# Designing a minibinder against the endonuclease VapC

The target is the tRNA(fMet)-specific endonuclease VapC from Betaproteobacteria.

Target sequence: MKVNRVYLDACIVIYYVQQHPRYVDGITRAMLPAKSPKPQLVVSDLTRLECRVFPMRRHDDRLLAEYDAFFTLPAVRHMLMDTAVFDLATRLRAQHNLKTPDALHLAAAIHAGCQEFWTNDDRLAQAAAGHITLVSFDETQ

Starting minibinder: DDDDDDDGPDLEKIIYKFEKLLKLFEKLENVDIDDDEARAVLKRFFDLKNEVMSLKNPKGKRAQRVLSDIYQGRKRFVLWYYDVSYRRQ

Co-folded model of the target and the binder:
Amino acid sequence: MKVNRVYLDACIVIYYVQQHPRYVDGITRAMLPAKSPKPQLVVSDLTRLECRVFPMRRHDDRLLAEYDAFFTLPAVRHMLMDTAVFDLATRLRAQHNLKTPDALHLAAAIHAGCQEFWTNDDRLAQAAAGHITLVSFDETQ
Amino acid sequence: DDDDDDDGPDLEKIIYKFEKLLKLFEKLENVDIDDDEARAVLKRFFDLKNEVMSLKNPKGKRAQRVLSDIYQGRKRFVLWYYDVSYRRQ
Repeated sequence: MKVNRVYLDACIVIYYVQQHPRYVDGITRAMLPAKSPKPQLVVSDLTRLECRVFPMRRHDDRLLAEYDAFFTLPAVRHMLMDTAVFDLATRLRAQHNLKTPDALHLAAAIHAGCQEFWTNDDRLAQAAAGHITLVSFDETQ
Repeated sequence: DDDDDDDGPDLEKIIYKFEKLLKLFEKLENVDIDDDEARAVLKRFFDLKNEVMSLKNPKGKRAQRVLSDIYQGRKRFVLWYYDVSYRRQ
């Protein structure tokens, strides 16, 4: 039985924590697959940073607490952004014209050995090819 | 308030969406969950289904609040399941 390791982009965490009416059902089904073991969830401090900027700017302490509850779950693994991650992100950005946050997310996911990268943004598709599978939760489905 | 019910199929669509969601959680009933909190959460989901089905105006603010409560309960149950599964590994 193979356990799937998945890296969560900030938009996926935001959709889930805030229960986005268009995307949350698909994300929930992916977190609770009917016929396979649930995935191991991987994030980074960059994911946490990006989730917290808007609620902090709005002084939304309740929403900040909801994100803290998610990120402090023992089952949510935090990948460290060390030098090796930054070196890989540098190469990815040089090769694929990625913005720095996107390159860091992708590099962290690859370095963590994730099989899937969950995002609703297709900007990473070319850079991820051959490294990691992008999974999206598009409304059009 | 939004009782301009030209959208009669919306009630059936809401019920159908609920039934699909509850089928996912019914599959989880076969997991060996002997936690009283988990059972109470699942019972709450089934009770809320019945409440939604009894609403006269499925588009009204009351129906939207019941749906929001169901989604929040689902969110908490999923996170609980991840927490419990991690501790039992």

All structures and binding outcomes here come from computation, and none has been measured.

## Helix 3 and its neighbors

Step 1 combines V78K and Y82V in the binder's helix 3. Val78 rests against target Tyr16, Met31 and Leu32. Tyr82 hydrogen-bonds to the target backbone at Met31 and Pro39 and packs against Met31, Lys38, Leu41 and Ala75. The double variant shows much poorer predicted binding, so the starting design remains the running best. No reliable bound arrangement emerges. A charge on a hydrophobic patch and the loss of a well-connected ring could each be responsible.

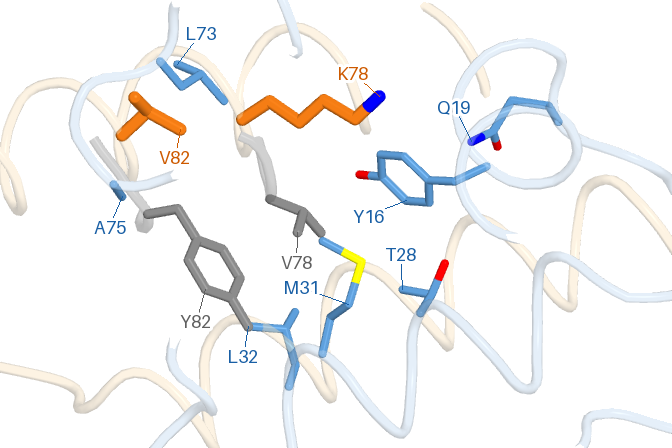
V78K and Y82V overlaid on the starting pose, with old side chains gray, new ones orange and target residues, including Tyr16, Met31 and Leu32, blue. In every panel, a dashed line is a polar contact in that particular model; the discussion ignores those that don't recur across predictions.

Step 2 pairs K17R in helix 1 with R74L in helix 3. Lys17 only grazes target Asp25, while Arg74 forms a salt bridge with Asp25 and leans on Thr28. The pair is likely, relative to the running best, to be highly beneficial for binding, and both changes are carried forward. Arg17 makes no lasting contact, and Leu74 keeps only Thr28. The binder shifts, bringing its Arg39 onto the target loop at Pro33, Ala34 and Ser36, while its Lys75 and Val78 give up some contacts. The new pose may explain the gain, but neither change can be credited alone.

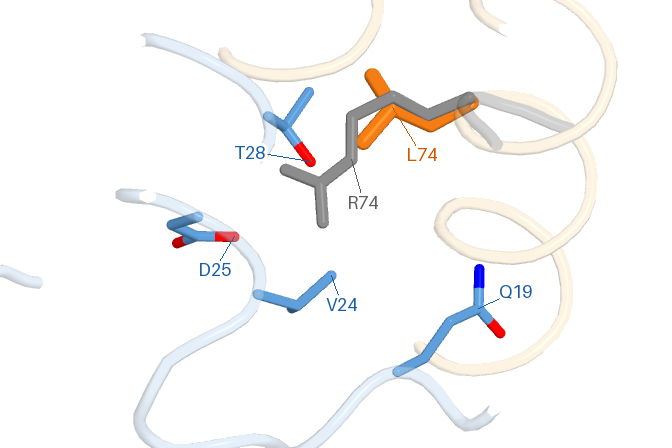
R74L beside target Asp25 and Thr28.

Step 3 makes K49E in helix 2 and K75N in helix 3. Lys49 forms a salt bridge with target Asp25 and lies near Arg29. Lys75 touches target Tyr16, Val17 and Gln19, hydrogen-bonds to the Val17 backbone and pairs with Glu66. Relative to the running best, these changes are predicted to make a much poorer binder and are dropped. Glu49 sets a negative charge beside Asp25, and Asn75 hydrogen-bonds to Tyr16 but loses Val17 and Glu66. Losing two salt bridges is a plausible cause, though their shares are unknown.

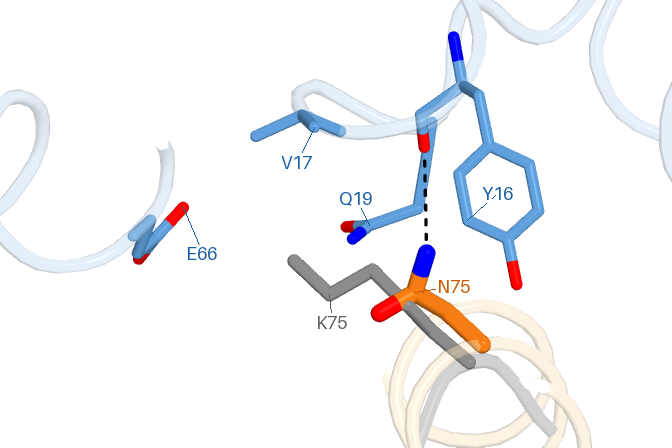
K75N with target Tyr16, Val17, Gln19 and Glu66.

## Hydroxyl groups and aromatic rings at the interface

Step 4 makes S85T in helix 3, where the serine hydrogen-bonds to target Lys38. S85T is a predicted gain for binding and joins the running best. Thr85 keeps the hydrogen bond and also packs against the lysine, while binder Val78 regains target Met31. The added methyl group probably supplies nonpolar contact without sacrificing the hydroxyl.

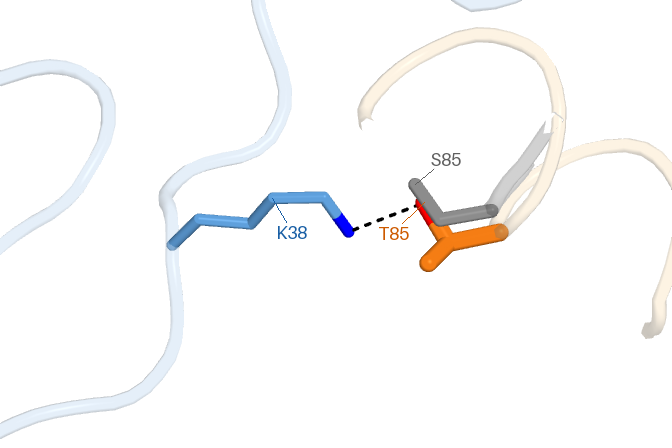
S85T next to target Lys38.

Step 5 makes F46H in helix 2. Phe46 lies across target Asp25, Thr28 and Arg29. Compared with the running best, F46H produces much looser modelled binding and is discarded. His46 forms hydrogen bonds to Thr28 and Arg29 but no longer packs on Thr28, and binder Tyr71 loses its hold on target Asp25. Polar groups must shed water to meet at an interface, so the new bonds may not repay the loss of a larger hydrophobic ring.

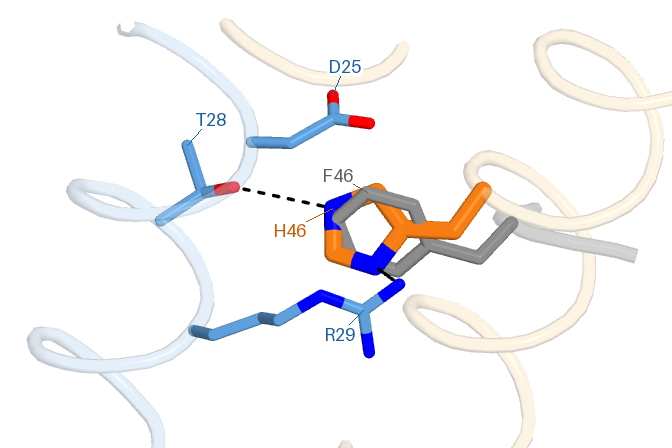
F46H against target Asp25, Thr28 and Arg29.

Step 6 makes Y86F, removing the hydroxyl from a helix 3 ring that rests on target Pro74 and Ala75. For this variant, predicted affinity falls relative to the running best, and the tyrosine stays. Phe86 touches the same two residues, so the contacts do not explain the loss.

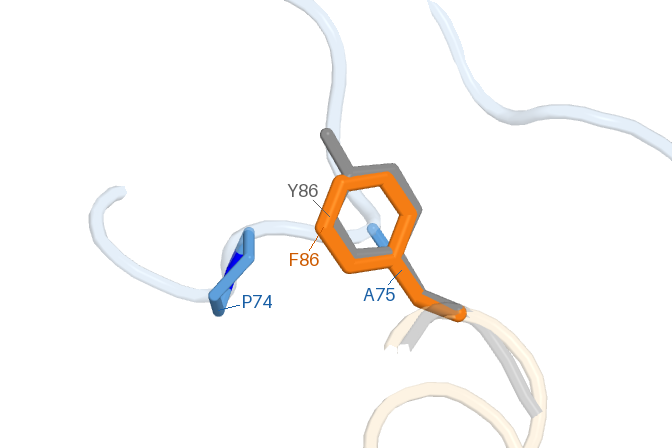
Y86F over target Pro74 and Ala75.

## Helix 2 and the target loop from Leu32 to Lys38

Step 7 makes R39L. Binder Arg39 hydrogen-bonds to the target backbone at Pro33, Ala34 and Ser36 and packs on Ala34. The R39L variant shows essentially unchanged predicted binding and is not adopted. Leu39 exchanges the hydrogen bonds for packing against Leu32, Pro33 and Ala34. The two kinds of contact may be worth about the same, or this position may contribute little.

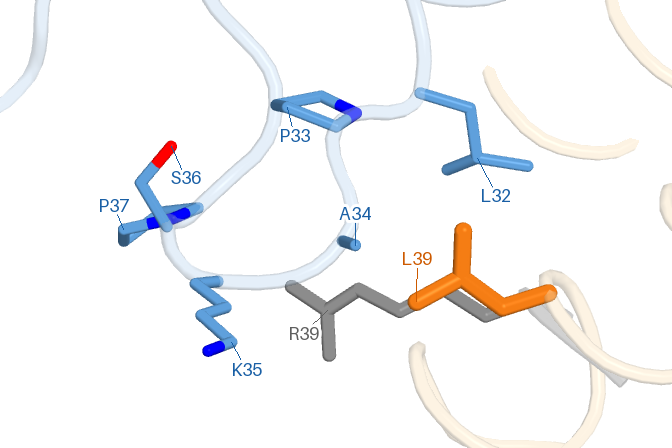
R39L along the target loop from Leu32 to Pro37.

Step 8 makes L42Y, at a binder leucine that meets target Leu32. L42Y is likely to be detrimental to binding relative to the running best, and Leu42 is retained. The tyrosine reaches both Leu32 and Thr28, but binder Phe46, one turn along the helix, loses target Thr28 and Arg29. The bulkier ring appears to gain its contact at its neighbor's expense.

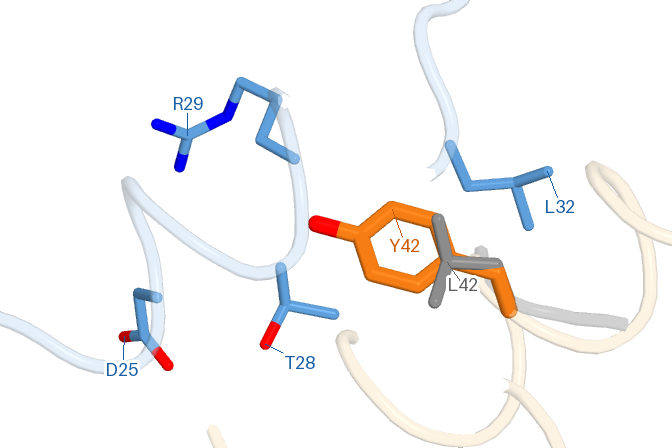
L42Y among target Asp25, Thr28, Arg29 and Leu32.

Step 9 makes A38G. Binder Ala38 just brushes target Leu32. Relative to the running best, A38G is expected to make a far poorer binder, so it is set aside. Gly38 brushes Leu32 too, and the contacts offer no explanation. Alanine favors a helix and flexible glycine does not, so the cost may lie in the stability of helix 2.

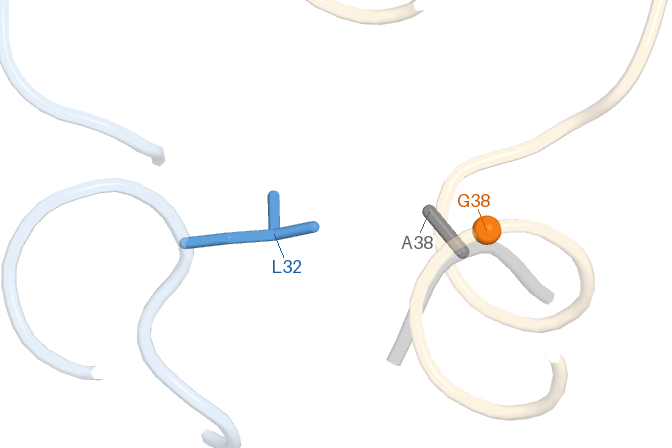
A38G near target Leu32.

Step 10 makes D35E, lengthening an acidic binder side chain that scarcely reaches target Pro37 and Lys38. D35E is binding-neutral in the prediction, and the running best stands. Glu35 packs on Leu32 and Lys38 and hydrogen-bonds to the Lys38 backbone. The cost of ordering a longer side chain may cancel these additions.

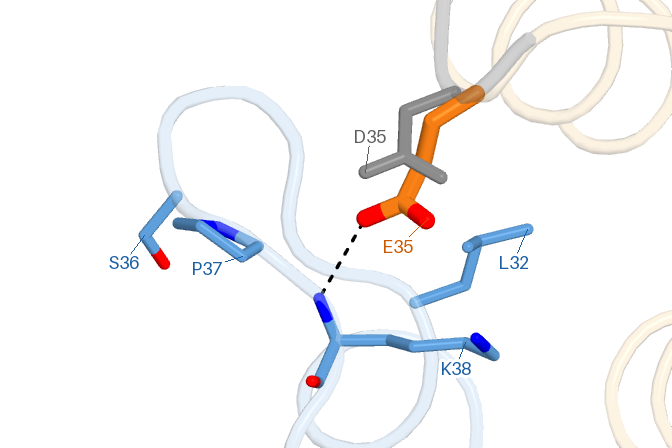
D35E with target Leu32, Ser36, Pro37 and Lys38.

## The target's Asp25 and the flanking loops

Step 11 makes L74R, reversing one change from step 2. Binder Leu74 touches only target Thr28. Compared with the running best, L74R produces tighter predicted binding and is carried forward. Arg74 keeps Thr28 and restores the salt bridge with Asp25, although binder Tyr71 lets go of that aspartate. Arginine probably suits the site because its carbon chain packs while its tip meets the charge. This suggests that the gain in step 2 owed more to K17R than to R74L, although Arg17's contacts do not show how.

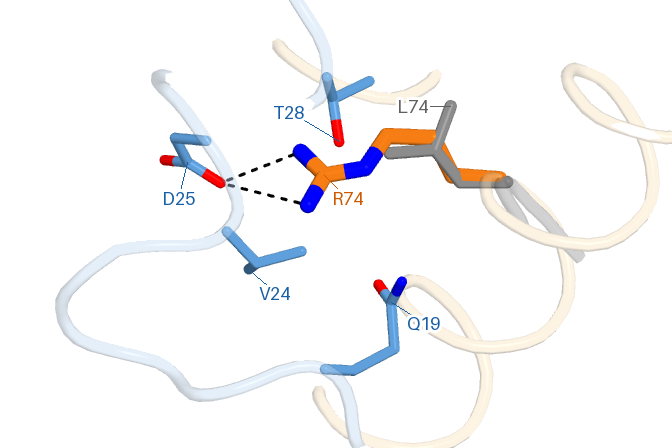
L74R beside target Asp25 and Thr28.

Step 12 makes R39Y. Binder Arg39 now packs on target Pro33 and Ala34 as well as hydrogen-bonding to the loop's backbone. For the R39Y variant, computed affinity stays about level with the running best, which keeps its arginine. Tyr39 preserves the packing without the hydrogen bonds, again suggesting that those bonds are dispensable.

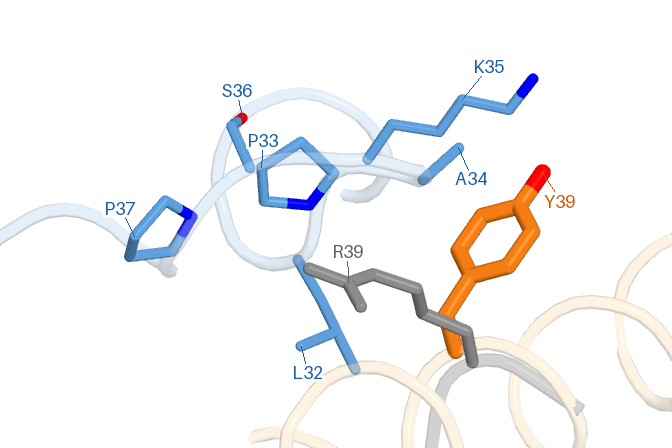
R39Y along the target loop that includes Pro33, Ala34 and Ser36.

Step 13 makes A38Y, placing a large ring where the binder's alanine skims target Leu32. The A38Y variant shows poorer predicted binding and is not kept. Tyr38 does pack on Leu32, but nearby contacts reshuffle: binder Val78 and Tyr82 gain Leu32, while Leu42 loses target Thr28, Val78 loses Met31 and Tyr81 loses Leu32. Together with the glycine result, this suggests that the position needs a helix-forming residue small enough to leave its neighbors undisturbed.

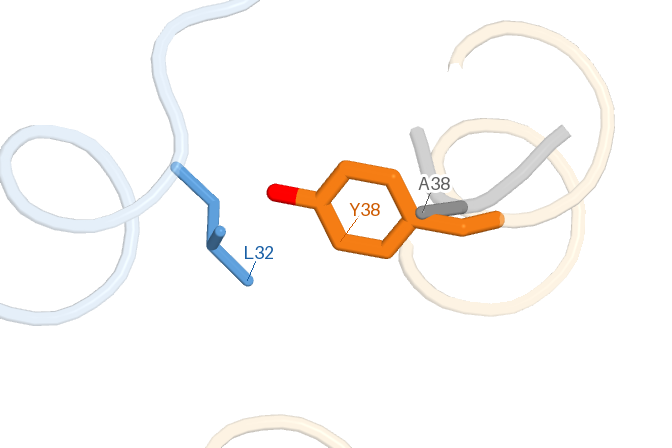
A38Y near target Leu32.

Step 14 makes D83E in helix 3, where the aspartate has only marginal contact with target Pro74. Relative to the running best, D83E is likely to be neutral for binding, and it is left out. Glu83 has similarly faint contact with Leu73, so neither acid seems to matter much to the interface.

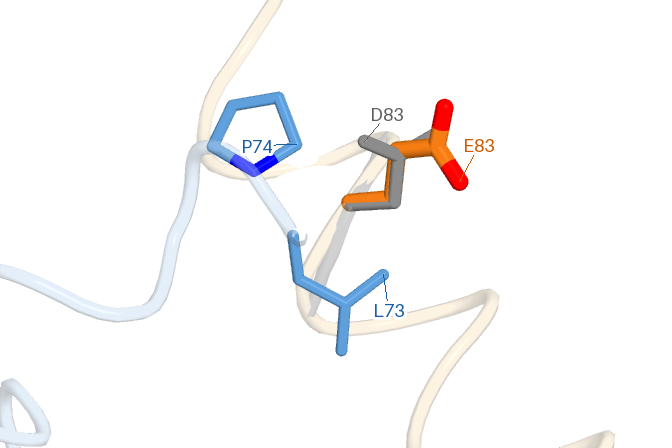
D83E near target Leu73 and Pro74.

## The binding face of helix 3

Step 15 combines K75H and Y82Q. Binder Lys75 engages target Tyr16, Val17, Gln19 and Glu66, while Tyr82 sits among Met31, Lys38, Leu41 and Ala75 and bonds to the Met31 and Pro39 backbone. Relative to the running best, the pair is predicted to make a much poorer binder and is rejected. His75 contacts only Tyr16, losing the salt bridge. Gln82 retains just the Met31 hydrogen bond and packing on Lys38. Either retreat could account for the loss.

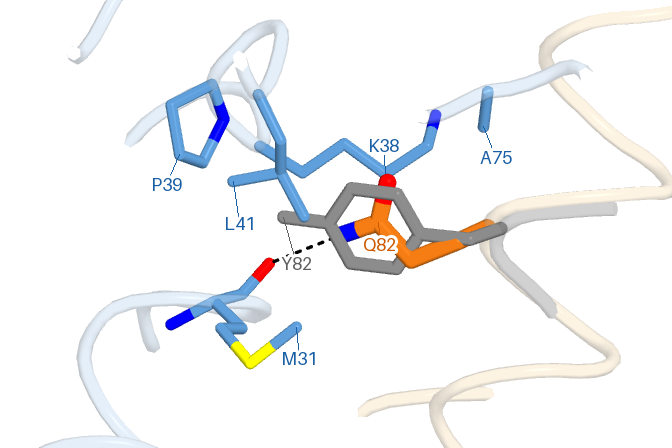
Y82Q among target Met31, Lys38, Pro39, Leu41 and Ala75.

Step 16 makes R74H, at the binder arginine that pairs with target Asp25 and rests on Thr28. R74H is a large predicted loss for binding, so Arg74 stays. His74 keeps Thr28 but forms no salt bridge, and binder Val78 loses target Met31. Leucine also lacked the bridge and seemed to cost less, so histidine's rigid, polar ring may be an additional handicap.

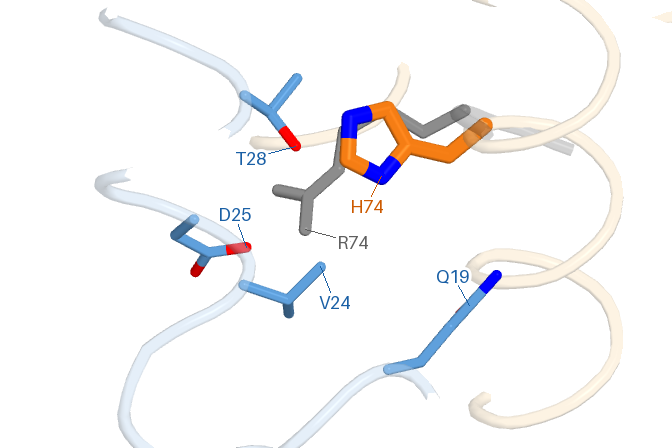
R74H beside target Asp25 and Thr28.

Step 17 pairs L79F with Q89H. Binder Leu79 packs against target Tyr16, Phe70 and Leu73, whereas the terminal Gln89 has no lasting contact. Compared with the running best, the pair produces looser modelled binding, and neither change is kept. Phe79 meets the same three residues and His89 remains unengaged. The ring may fit less comfortably than leucine, but the contacts do not establish this or exclude a role for Q89H.

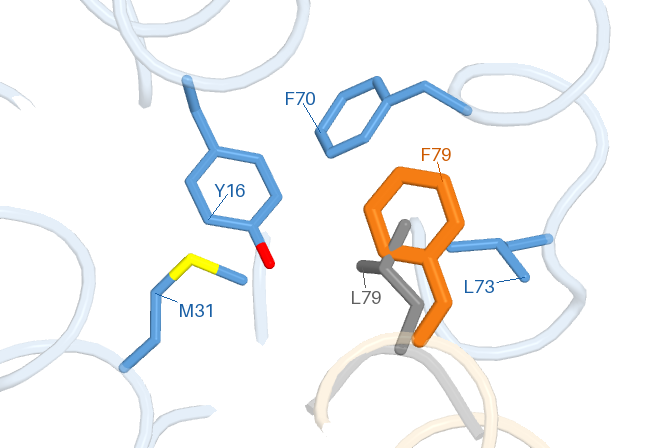
L79F against target Tyr16, Met31, Phe70 and Leu73.

Step 18 combines R39N and L79I. Binder Arg39 holds the target loop at Pro33, Ala34 and Ser36, and Leu79 touches target Tyr16, Phe70 and Leu73. For this variant, predicted affinity stays roughly level, and the running best is unchanged. Asn39 keeps a hydrogen bond to the Pro33 backbone and packing on Ala34, while Ile79 loses only Phe70. Both substitutions seem tolerable, though opposing effects could be cancelling.

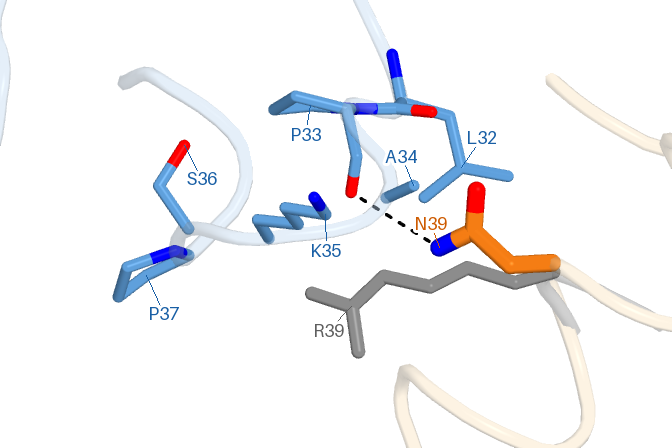
R39N along the target loop that includes Pro33, Ala34 and Ser36.

## What the VapC surface asks of a binder

The best design comes from step 11 and differs from the start by K17R and S85T. It has a confidently modelled interface and is predicted to bind far better than the starting design.

Best design: DDDDDDDGPDLEKIIYRFEKLLKLFEKLENVDIDDDEARAVLKRFFDLKNEVMSLKNPKGKRAQRVLSDIYQGRKRFVLWYYDVTYRRQ

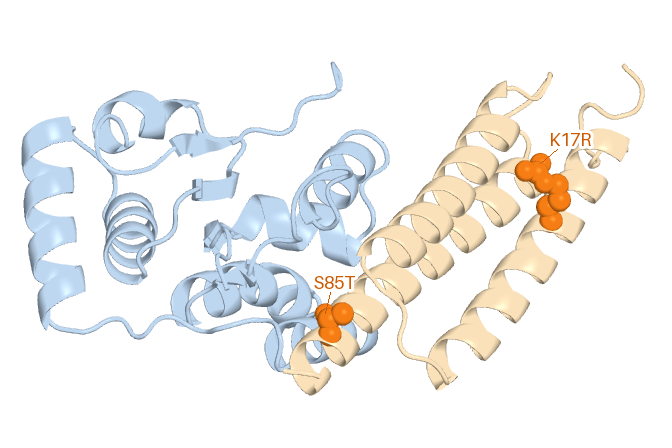
The final complex, with the target pale blue, the binder pale orange and side chains that differ from the start as orange spheres.

The predictions favor a hydrophobic face on helices 2 and 3, supported by long, positively charged side chains. Binder Arg74 and Lys49 pair with target Asp25, and binder Lys75 with target Glu66. The evidence for Arg74 is direct, whereas the lysines were changed only in combinations.

On helix 2, the favored residues are Phe46 across target Asp25, Thr28 and Arg29, Leu42 against Thr28 and Leu32, and a small alanine at binder position 38. On helix 3, Val78 covers target Met31, Leu79 meets Tyr16, Phe70 and Leu73, and Tyr82 combines broad packing with backbone hydrogen bonds, although none of these three was changed alone. Binder Thr85 suits target Lys38, and tyrosine is preferred to phenylalanine at binder position 86. Arg17 is worth retaining despite its unexplained role, while binder positions 35, 39 and 83 tolerate the substitutions tried.

The predictions argue against histidine at binder positions 46 and 74, glycine at 38, and bulky rings at 38 and 42. They also disfavor paired changes that remove Lys75 or Tyr82. On this surface, a new contact is not enough to improve predicted binding, especially when it displaces the packing around it.